Editing a minibinder against a stress-response A/B barrel protein

The starting design is a 72-residue, three-helix minibinder that lies across helices and loops of its target, a stress-response A/B barrel domain-containing protein from Microbacteriaceae.

Target sequence: MTPVTPYPSLTDAELTARDHVPGLVHHVVLFRLRDDATDAERDEVERRFRALADSPHPDGSGPYIRSLHAGRQSSPEGVGRGFELGFVLTFSSEGDRNLYLGEPLIADPTRIDPQHAAFKDHVGPLLAPDPHGVLVFDFTEPSTEPQPEPSTEPQPEPEQATEPAVSADGPAGASAA

Starting design: SAEDRDFRRVRRLWRKYLRRHQRFVAAGGKGPGAEEEKAKIKRDYREYKRALRRFSRRHPESRLLLELTRPD

Structure prediction before any mutation:
């Protein structure tokens, strides 16, 4: 079966290098838990996700997630589609985001975030099954570095920073969280 | 119970993988034997994932995996 990764010629080490495609990557994750999830289970999922903010990089440099924001659905608009937990993570490069994502993009278990890998395995059984209770939206900002100086023409459209989503490409039954 | 026994196996294998990985990182991931140590980490991870898949197949309603990283 052919992999669907956008980087078929790069190794896992290259895909997870700290400087692989520098710039902010925003990773947005929404969860809907199964109907019989208890409040205690809901609280534990949120607590464990928040703890990922301190997950150390496997290169030994310490925490690598630039920011993590988490909370409960509170929109009164009524278009939340049942999603009840929301998370926004920001990474400093696509490499850091790829290491966080892990499988199936990254097969080498020495090049993944083991805290997030365990989290995906723990949370999978609690996610709603139909439709699957994870929504992920990843995006980058068009410019994450200052324009060259001086007289260099500015970029056509600077964008305001927003917090991104987790990828949906986990192992079978795994959440993107 | 079989569920509890299967879960304890998953937890043991996860901890084995995690400890070896953490030691490898703490040692800098270099020097003689680094490639052999990576191979052991990969083997430990595969064993963990096999046990995890077996647990999930045998106990599809189980909620015990939420406990996987809790202290003993």
């Amino acid at each position: 079966m052919t992999p669907v990764t956008p980087y078929p010629s790069l190794t896992d080490a290259e895909l997870t290098a700290r400087d692989h495609v520098p710039g902010l990557v925003h990773h947005v994750v929404l969860f809907r838990l199964r109907d019989d999830a208890t409040d205690a289970e809901r609280d534990e999922v949120e607590r464990r996700f928040r703890a990922l903010a301190d997950s150390p990089h496997p290169d030994g440099s310490g925490p690598y997630i630039r920011s993590l924001h988490a909370g409960r659905q509170s929109s009164p608009e009524g278009v939340g589609r049942g999603f009840e937990l929301g998370f926004v993570l920001t990474f400093s490069s696509e490499g850091d985001r790829n290491l966080y994502l892990g499988e199936p993009l990254i097969a080498d278990p020495t090049r993944i975030d083991p805290q997030h890998a365990a989290f995906k395995d723990h949370v999978g059984p609690l996610l709603a099954p139909d439709p699957h209770g994870v929504l992920v939206f990843d995006f980058t900002e068009p410019s994450t570095e200052p324009q060259p100086e001086p007289s260099t023409e500015p970029q056509p459209e600077p964008e305001q920073a927003t917090e991104p989503a987790v990828s949906a490409d986990g192992p079978a039954g795994a959440s993107a969280a | 119970s079989a569920e509890d026994r299967d879960f304890r196996r998953v937890r043991r294998l996860w901890r084995k993988y995690l400890r070896r990985h953490q030691r490898f990182v703490a040692a800098g991931g270099k020097g003689p034997g680094a490639e052999e140590e990576k191979a052991k980490i990969k083997r430990d991870y595969r064993e963990y994932k096999r046990a995890l898949r077996r647990f999930s197949r045998r106990h599809p309603e189980s909620r015990l995996l939420l406990e996987l990283t809790r202290p003993d």

Every structure here, like every gain, loss or lack of change, is a computational estimate rather than a measurement.

Binder helices 1 and 2 cover the target stretch from Pro109 to Pro114, and helix 2 also reaches the acidic target residues Glu103, Asp108 and Asp121. Helix 3 sits by target Glu41, Arg48 and His122. Each round edits the working design, the best so far. Residues belong to the binder unless marked as the target's.

1. Q: What does Ile41→Val + Lys49→Ser do?

A: Predicted binding is weaker. In helix 2, Val41 still meets target Thr110, but the short, neutral Ser49 cannot replace lysine's salt bridges to target Glu103 and Asp121. The binder shifts, and Lys42 loses its bridge to target Asp108. Lost charge pairing is the likely cost.

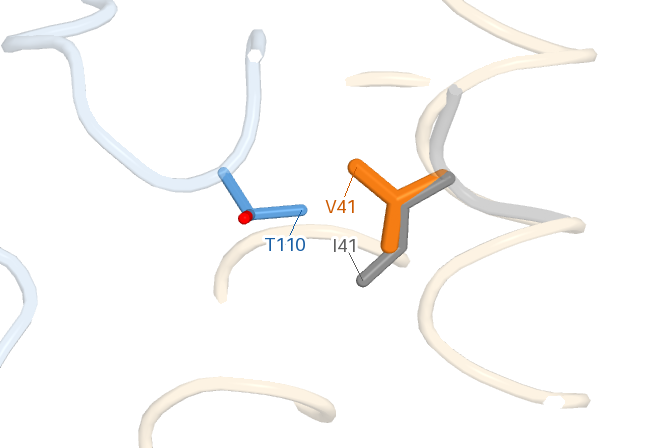
Ile41→Val beside target Thr110, with the old side chain gray, the new one orange and target residues blue. Throughout, dashed lines are the polar contacts of just the one model drawn; some don't hold up in repeat predictions, and the text doesn't count them.

2. Q: How does Val25→Ala + Tyr45→Asn + Leu52→Val + Glu67→Tyr fare?

A: It ranks far lower and cannot be placed reliably on the target. Previously, Val25 touched target Pro58, Leu52 met target Asp121, and Tyr45 lay against target Pro109 and Ile112 while hydrogen bonding to target Glu103. Shrinking these side chains plausibly removes needed surface. Glu67 had only grazed target Arg48.

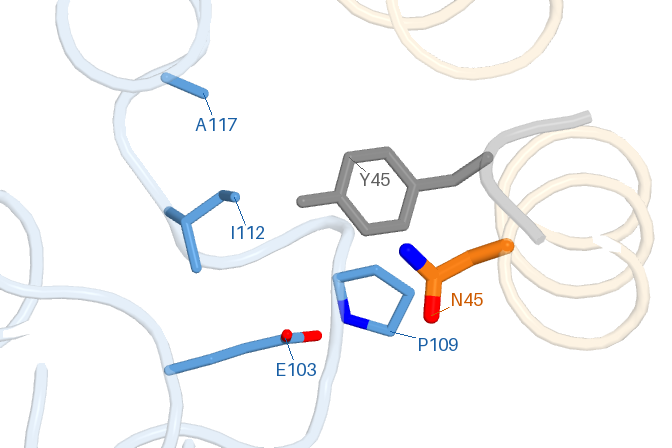
Tyr45→Asn with target Glu103, Pro109 and Ile112.

3. Q: What follows from Tyr17→Met + Lys49→Val?

A: The modelled interface deteriorates sharply, leaving the binder's position uncertain. Methionine lacks the ring that Tyr17, in helix 1, set against target Pro109 and Pro114, and the hydroxyl for bonding to the backbone of target Pro109. Valine cannot form Lys49's salt bridges. Either loss may contribute.

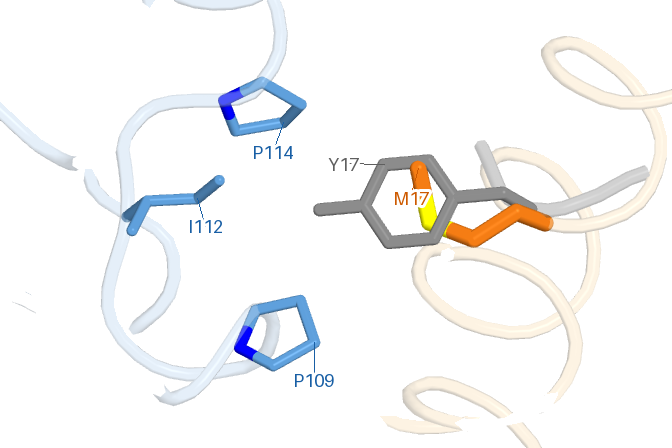
Tyr17→Met, overlaid on the earlier pose, with target Pro109, Ile112 and Pro114.

4. Q: What about His21→Tyr + Lys38→Leu + Glu67→Phe + Thr69→Phe?

A: Predicted binding is much weaker. In the working design, His21 hydrogen bonds to the backbone of target Pro109, Lys38 touches target Thr110, and Thr69 bonds to target Arg48. Each edit makes a polar site more hydrophobic, but without a dependable pose the contacts cannot identify a cause.

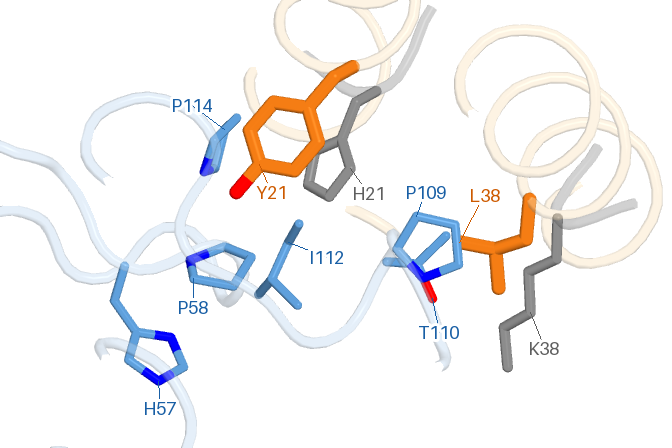
His21→Tyr + Lys38→Leu near target Pro58, Pro109 and Thr110.

5. Q: Where does Val25→Ile + Lys38→Leu + Glu61→His + Thr69→Phe rank?

A: It ranks lower. The binder moves, though Ile25 and Leu38 stay against target Pro58 and Thr110, respectively. Phe69 reaches target Ala118 and His122 and bonds through its backbone to target Arg48. His61 gives up glutamate's salt bridge to target Arg34, but that loss is not isolated as the cause.

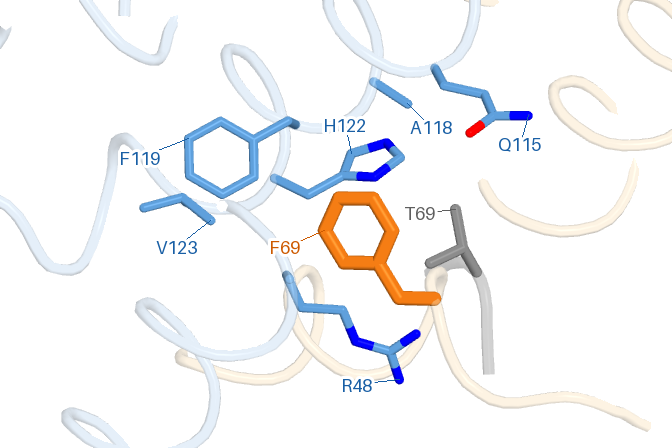
Thr69→Phe among target Arg48, Ala118 and His122.

6. Q: What is the effect of Lys42→Gln + Leu68→Tyr?

A: Predicted binding is about the same, and the edits are not kept. In a shifted pose, Gln42 trades the salt bridge to target Asp108 for a hydrogen bond and touches target Pro109 and Thr110. Tyr68 loses leucine's contact with target His122. Neither original interaction appears essential.

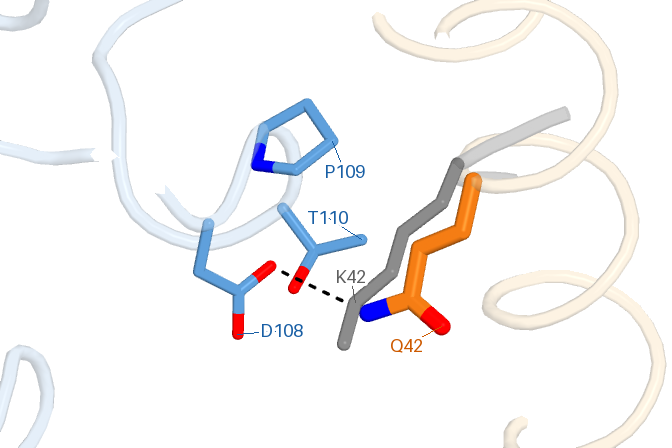
Lys42→Gln with target Asp108, Pro109 and Thr110.

7. Q: What comes of His21→Tyr + Lys38→Thr + Tyr45→Glu + Leu66→Glu?

A: The set is predicted to diminish binding greatly, and no trustworthy pose emerges. Glutamates replace Tyr45, which sat by target Glu103, and Leu66, which lay against target Glu44 and Leu126. Repulsion between acids and lost hydrophobic contact are both plausible causes.

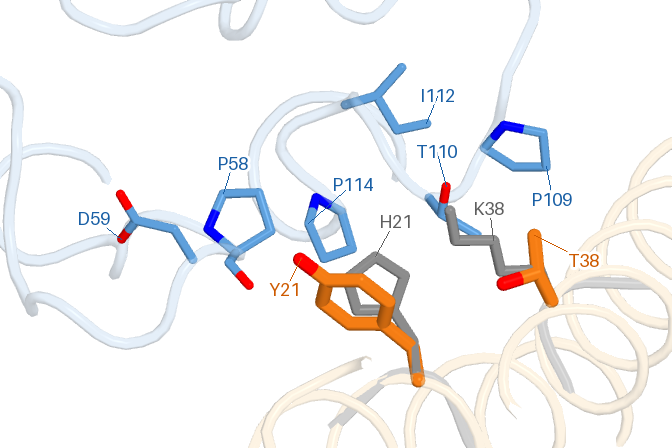
His21→Tyr + Lys38→Thr, overlaid on the earlier pose, near target Pro58, Pro109 and Thr110.

8. Q: How does Glu61→Trp + Leu66→His + Thr69→Val + Arg70→Gly compare?

A: It ranks about level, so the working design stays. The binder repositions, and residues 61, 66 and 69 lose their steady contacts, including those with target Arg34 and Arg48. Gly70 merely brushes target Gly173. The contacts do not explain why these losses cost so little.

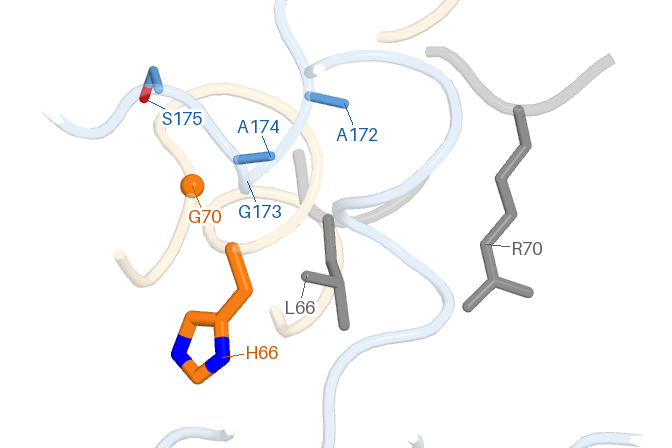
Arg70→Gly + Leu66→His, with the old binder overlaid on the new pose and target Ala172 to Ser175 drawn.

9. Q: What does Tyr45→Lys + Arg70→Lys do?

A: The modelled interface deteriorates severely, with no reliable placement. Arg70 had no lasting target contact and its replacement keeps the charge, so suspicion falls on position 45. Lysine could in principle pair with target Glu103, but it probably cannot cover target Pro109 and Ile112 as a flat ring does.

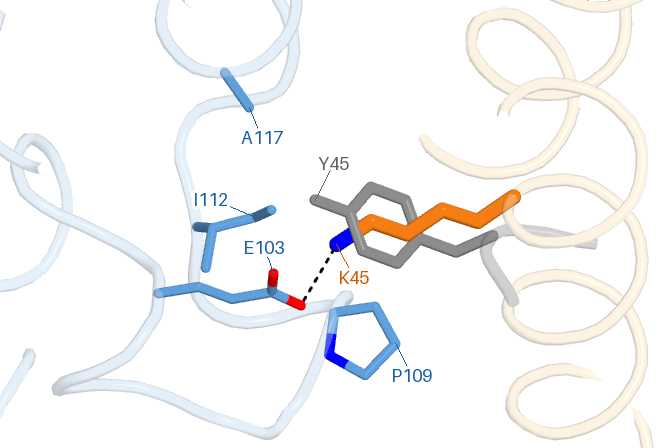
Tyr45→Lys with target Glu103, Pro109 and Ile112.

10. Q: What happens with Lys38→Tyr + Ser62→Leu + Leu66→Met + Leu68→Tyr?

A: Predicted binding is weaker. Tyr38 still meets target Thr110, but Leu62 and Met66 hold no steady contact, and residue 68 moves from target His122 to target Gly173. As the binder shifts, Lys42 leaves target Pro109 and Lys49 loses its bridge to target Glu103, which may add to the cost.

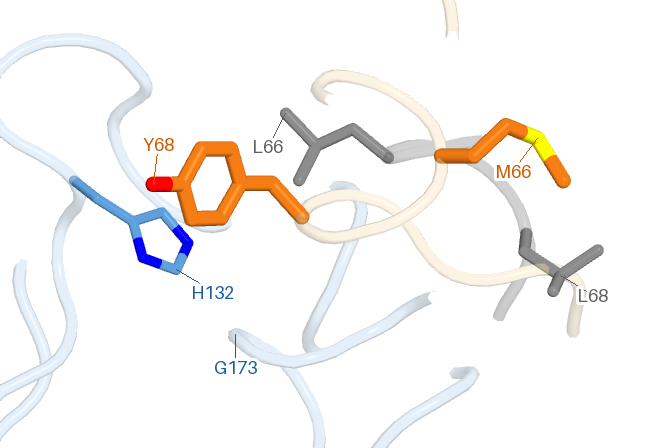
Leu68→Tyr + Leu66→Met, with the old binder overlaid on the new pose and target His132 and Gly173 drawn.

11. Q: How does Trp14→Met + Tyr17→Met + Leu52→Asn + Leu66→Asp fare?

A: It ranks far lower, and its pose is unresolved. Helix 1 loses rings that covered target Pro109, Pro114 and Ala118. Polar side chains also replace the leucines beside target Asp121 and Leu126. The combined loss of nonpolar surface is a reasonable explanation.

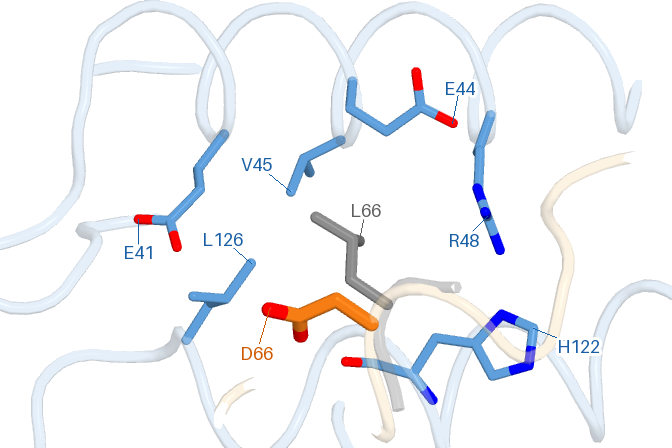
Leu66→Asp, overlaid on the earlier pose, among target Glu41, Glu44, Arg48 and Leu126.

12. Q: What about His21→Glu + Glu61→Arg + Leu65→Ile + Leu66→Lys?

A: Predicted binding is far weaker, with no credible arrangement. Arg61 puts a positive charge where glutamate paired with target Arg34. Glu21 and Lys66 bring charges to sites near the nonpolar target Pro109 and Leu126. Any of these could hurt, whereas Leu65 had only skimmed the target.

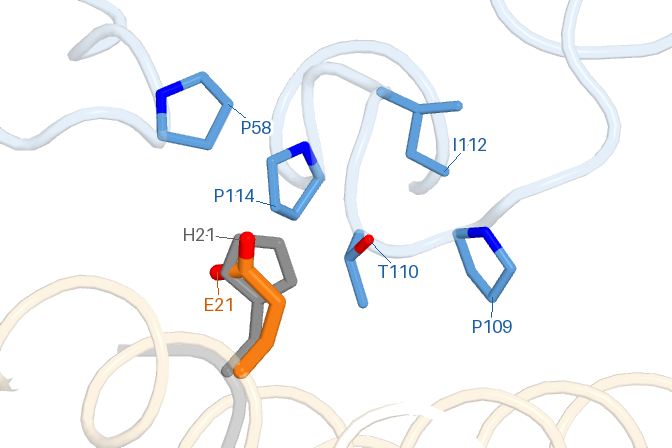
His21→Glu near target Pro58, Pro109 and Pro114.

13. Q: What follows from Tyr17→Phe + Leu66→Glu?

A: The modelled interface deteriorates. Phe17 stays against target Pro109 but, lacking a hydroxyl, loses the hydrogen bond there, and it also leaves target Pro114. Glu66 disengages, perhaps repelled by target Glu44. The binder shifts and Lys49's bridge to target Glu103 breaks, so the hydroxyl's own share is unclear.

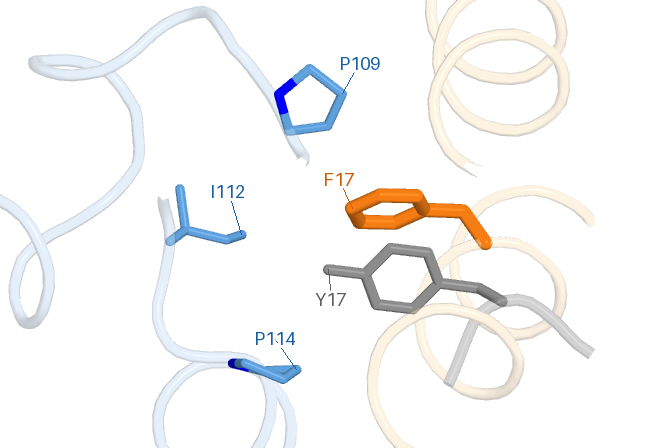
Tyr17→Phe with target Pro109, Ile112 and Pro114.

14. Q: Where does Lys38→Ser + Tyr45→Arg + Arg63→Tyr + Glu67→Val rank?

A: It ranks much lower and cannot be positioned with confidence. Tyr45's ring is removed again, and neutral Tyr63 cannot reproduce arginine's salt bridges from helix 3 to target Asp36 and Glu41. Two separate anchors probably suffer together.

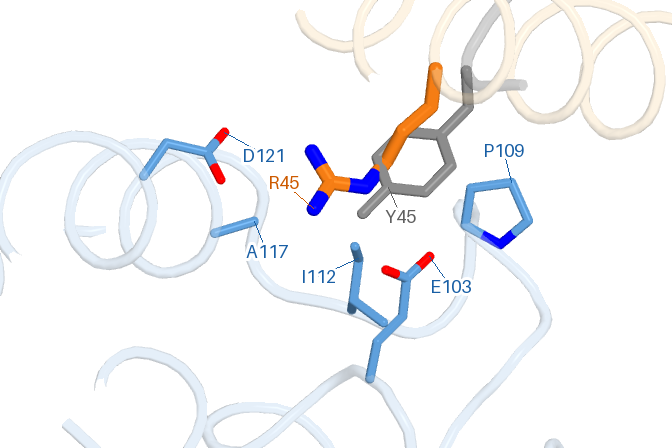
Tyr45→Arg with target Glu103, Pro109, Ile112 and Asp121.

15. Q: What comes of His21→Arg + Arg63→Gly + Leu68→Phe + Thr69→Phe?

A: These edits are predicted to diminish binding sharply, leaving the new contacts uncertain. Glycine removes Arg63's salt bridges and may loosen helix 3, while the long, charged Arg21 may fit poorly by target Pro109. The phenylalanines add bulk where the binder met target His122 and Arg48, with unknown effect.

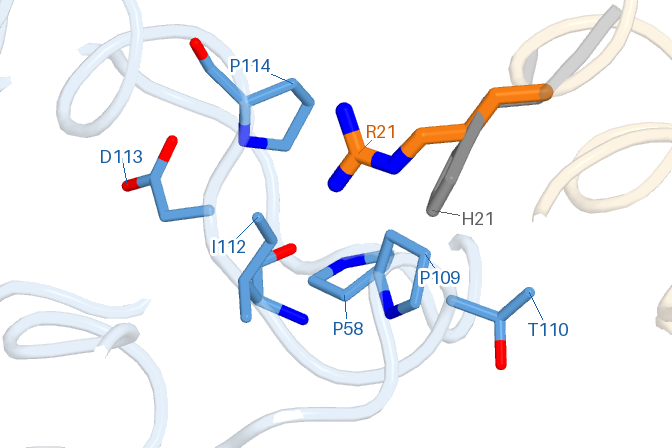
His21→Arg, overlaid on the earlier pose, near target Pro58, Pro109 and Pro114.

16. Q: What happens with Asp4→Glu + His21→Tyr + Glu47→Arg + Leu66→Phe?

A: The modelled interface improves, and this becomes the working design. Phe66 keeps leucine's contacts, extends to target Glu41, Val45 and Val123, and adds a backbone-to-backbone hydrogen bond with target His122. Tyr21 bonds to the backbone of target Ile112 instead of target Pro109 and lies against target Pro58, Thr110 and Pro114. Trp14 and Tyr48 also reach target His122, while Tyr17 loses its packing with target Pro109. Residues 4 and 47 have no steady contact before or after, so the larger rings probably account for the gain, though neither is isolated. Tyr21 also appears in rounds 4 and 7, suggesting that those losses depend on its companion edits.

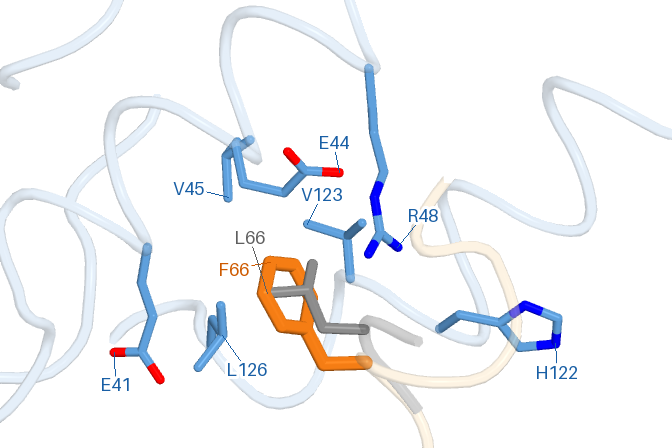
Leu66→Phe among target Glu44, Val45, Arg48, His122, Val123 and Leu126.

17. Q: What is the effect of Val25→Trp + Lys42→Tyr?

A: Predicted binding is much stronger, and both edits join the working design. Where valine touched only target Pro58, the broad Trp25 also reaches target Arg111 and hydrogen bonds to the backbone of target Thr110. Tyr42 gives up the bridge to target Asp108 but stays against target Pro109. Tyr17 and Tyr21 now press on that proline too, and Phe24 meets target Thr110, although Trp14, Tyr48 and Leu68 let go of target His122. Enclosing this target loop in aromatic rings seems to outweigh the losses, with credit going to the pair.

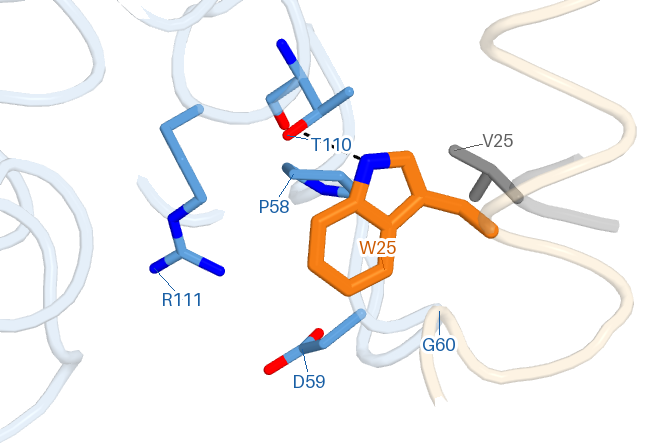
Val25→Trp with target Pro58, Thr110 and Arg111.

18. Q: How does Arg63→Asn + Leu65→Ile compare?

A: It ranks lower and is not kept. Asn63 only grazes target Glu41, losing arginine's salt bridges to that residue and target Asp36. Residue 65 moves from target Pro125 to target His122. Glu61's bridge to target Arg34 also goes, as do Phe66's links to target Val45 and His122. New contacts from Trp25 to target Asp59 and Leu68 to target His122 apparently do not compensate.

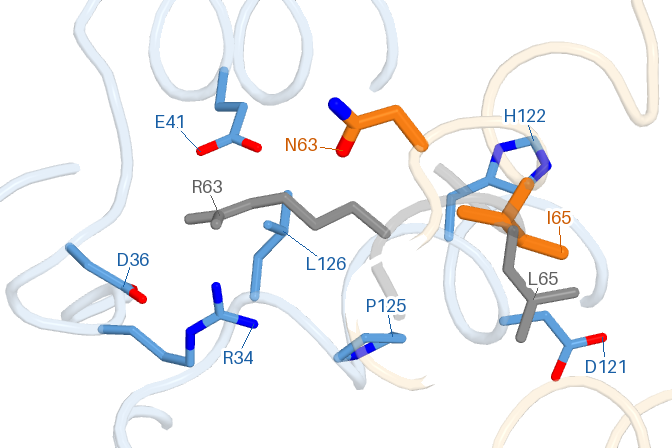
Arg63→Asn + Leu65→Ile with target Arg34, Asp36, Glu41, His122 and Pro125.

The best design overall comes from round 17 and carries Asp4→Glu + His21→Tyr + Val25→Trp + Lys42→Tyr + Glu47→Arg + Leu66→Phe. It ranks far higher than the start, and its interface is predicted with confidence.

Final design: SAEERDFRRVRRLWRKYLRRYQRFWAAGGKGPGAEEEKAKIYRDYRRYKRALRRFSRRHPESRLLFELTRPD

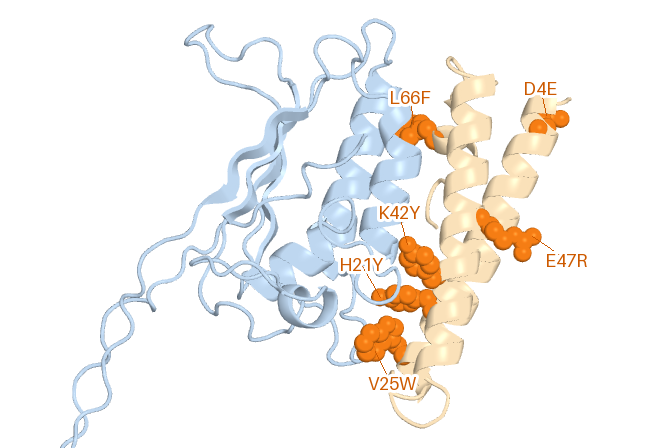
The final complex, with the target pale blue, the binder pale orange and side chains that differ from the start as orange spheres.

Against this target, the predictions favor aromatic side chains around target Pro58 and the target stretch from Pro109 to Pro114. Trp14, Tyr17, Tyr21, Trp25, Tyr42 and Tyr45 supply flat faces that suit proline rings, and Tyr17, Tyr21 and Trp25 also hydrogen bond to the target backbone. On helix 3, they favor a hydrophobic ring at position 66, reaching target Val45, Val123 and Leu126. They also favor keeping positive charge at Lys49, for target Glu103 and Asp121, and at Arg63, for target Asp36 and Glu41.

The predictions disfavor replacing Tyr17, Tyr45, Lys49 or Arg63, or placing a charged side chain at position 21 or 66: every such variant ranks lower. The contacts of Glu61 and Leu68 look more dispensable. Because every round combines edits, these preferences are inferences from patterns across variants.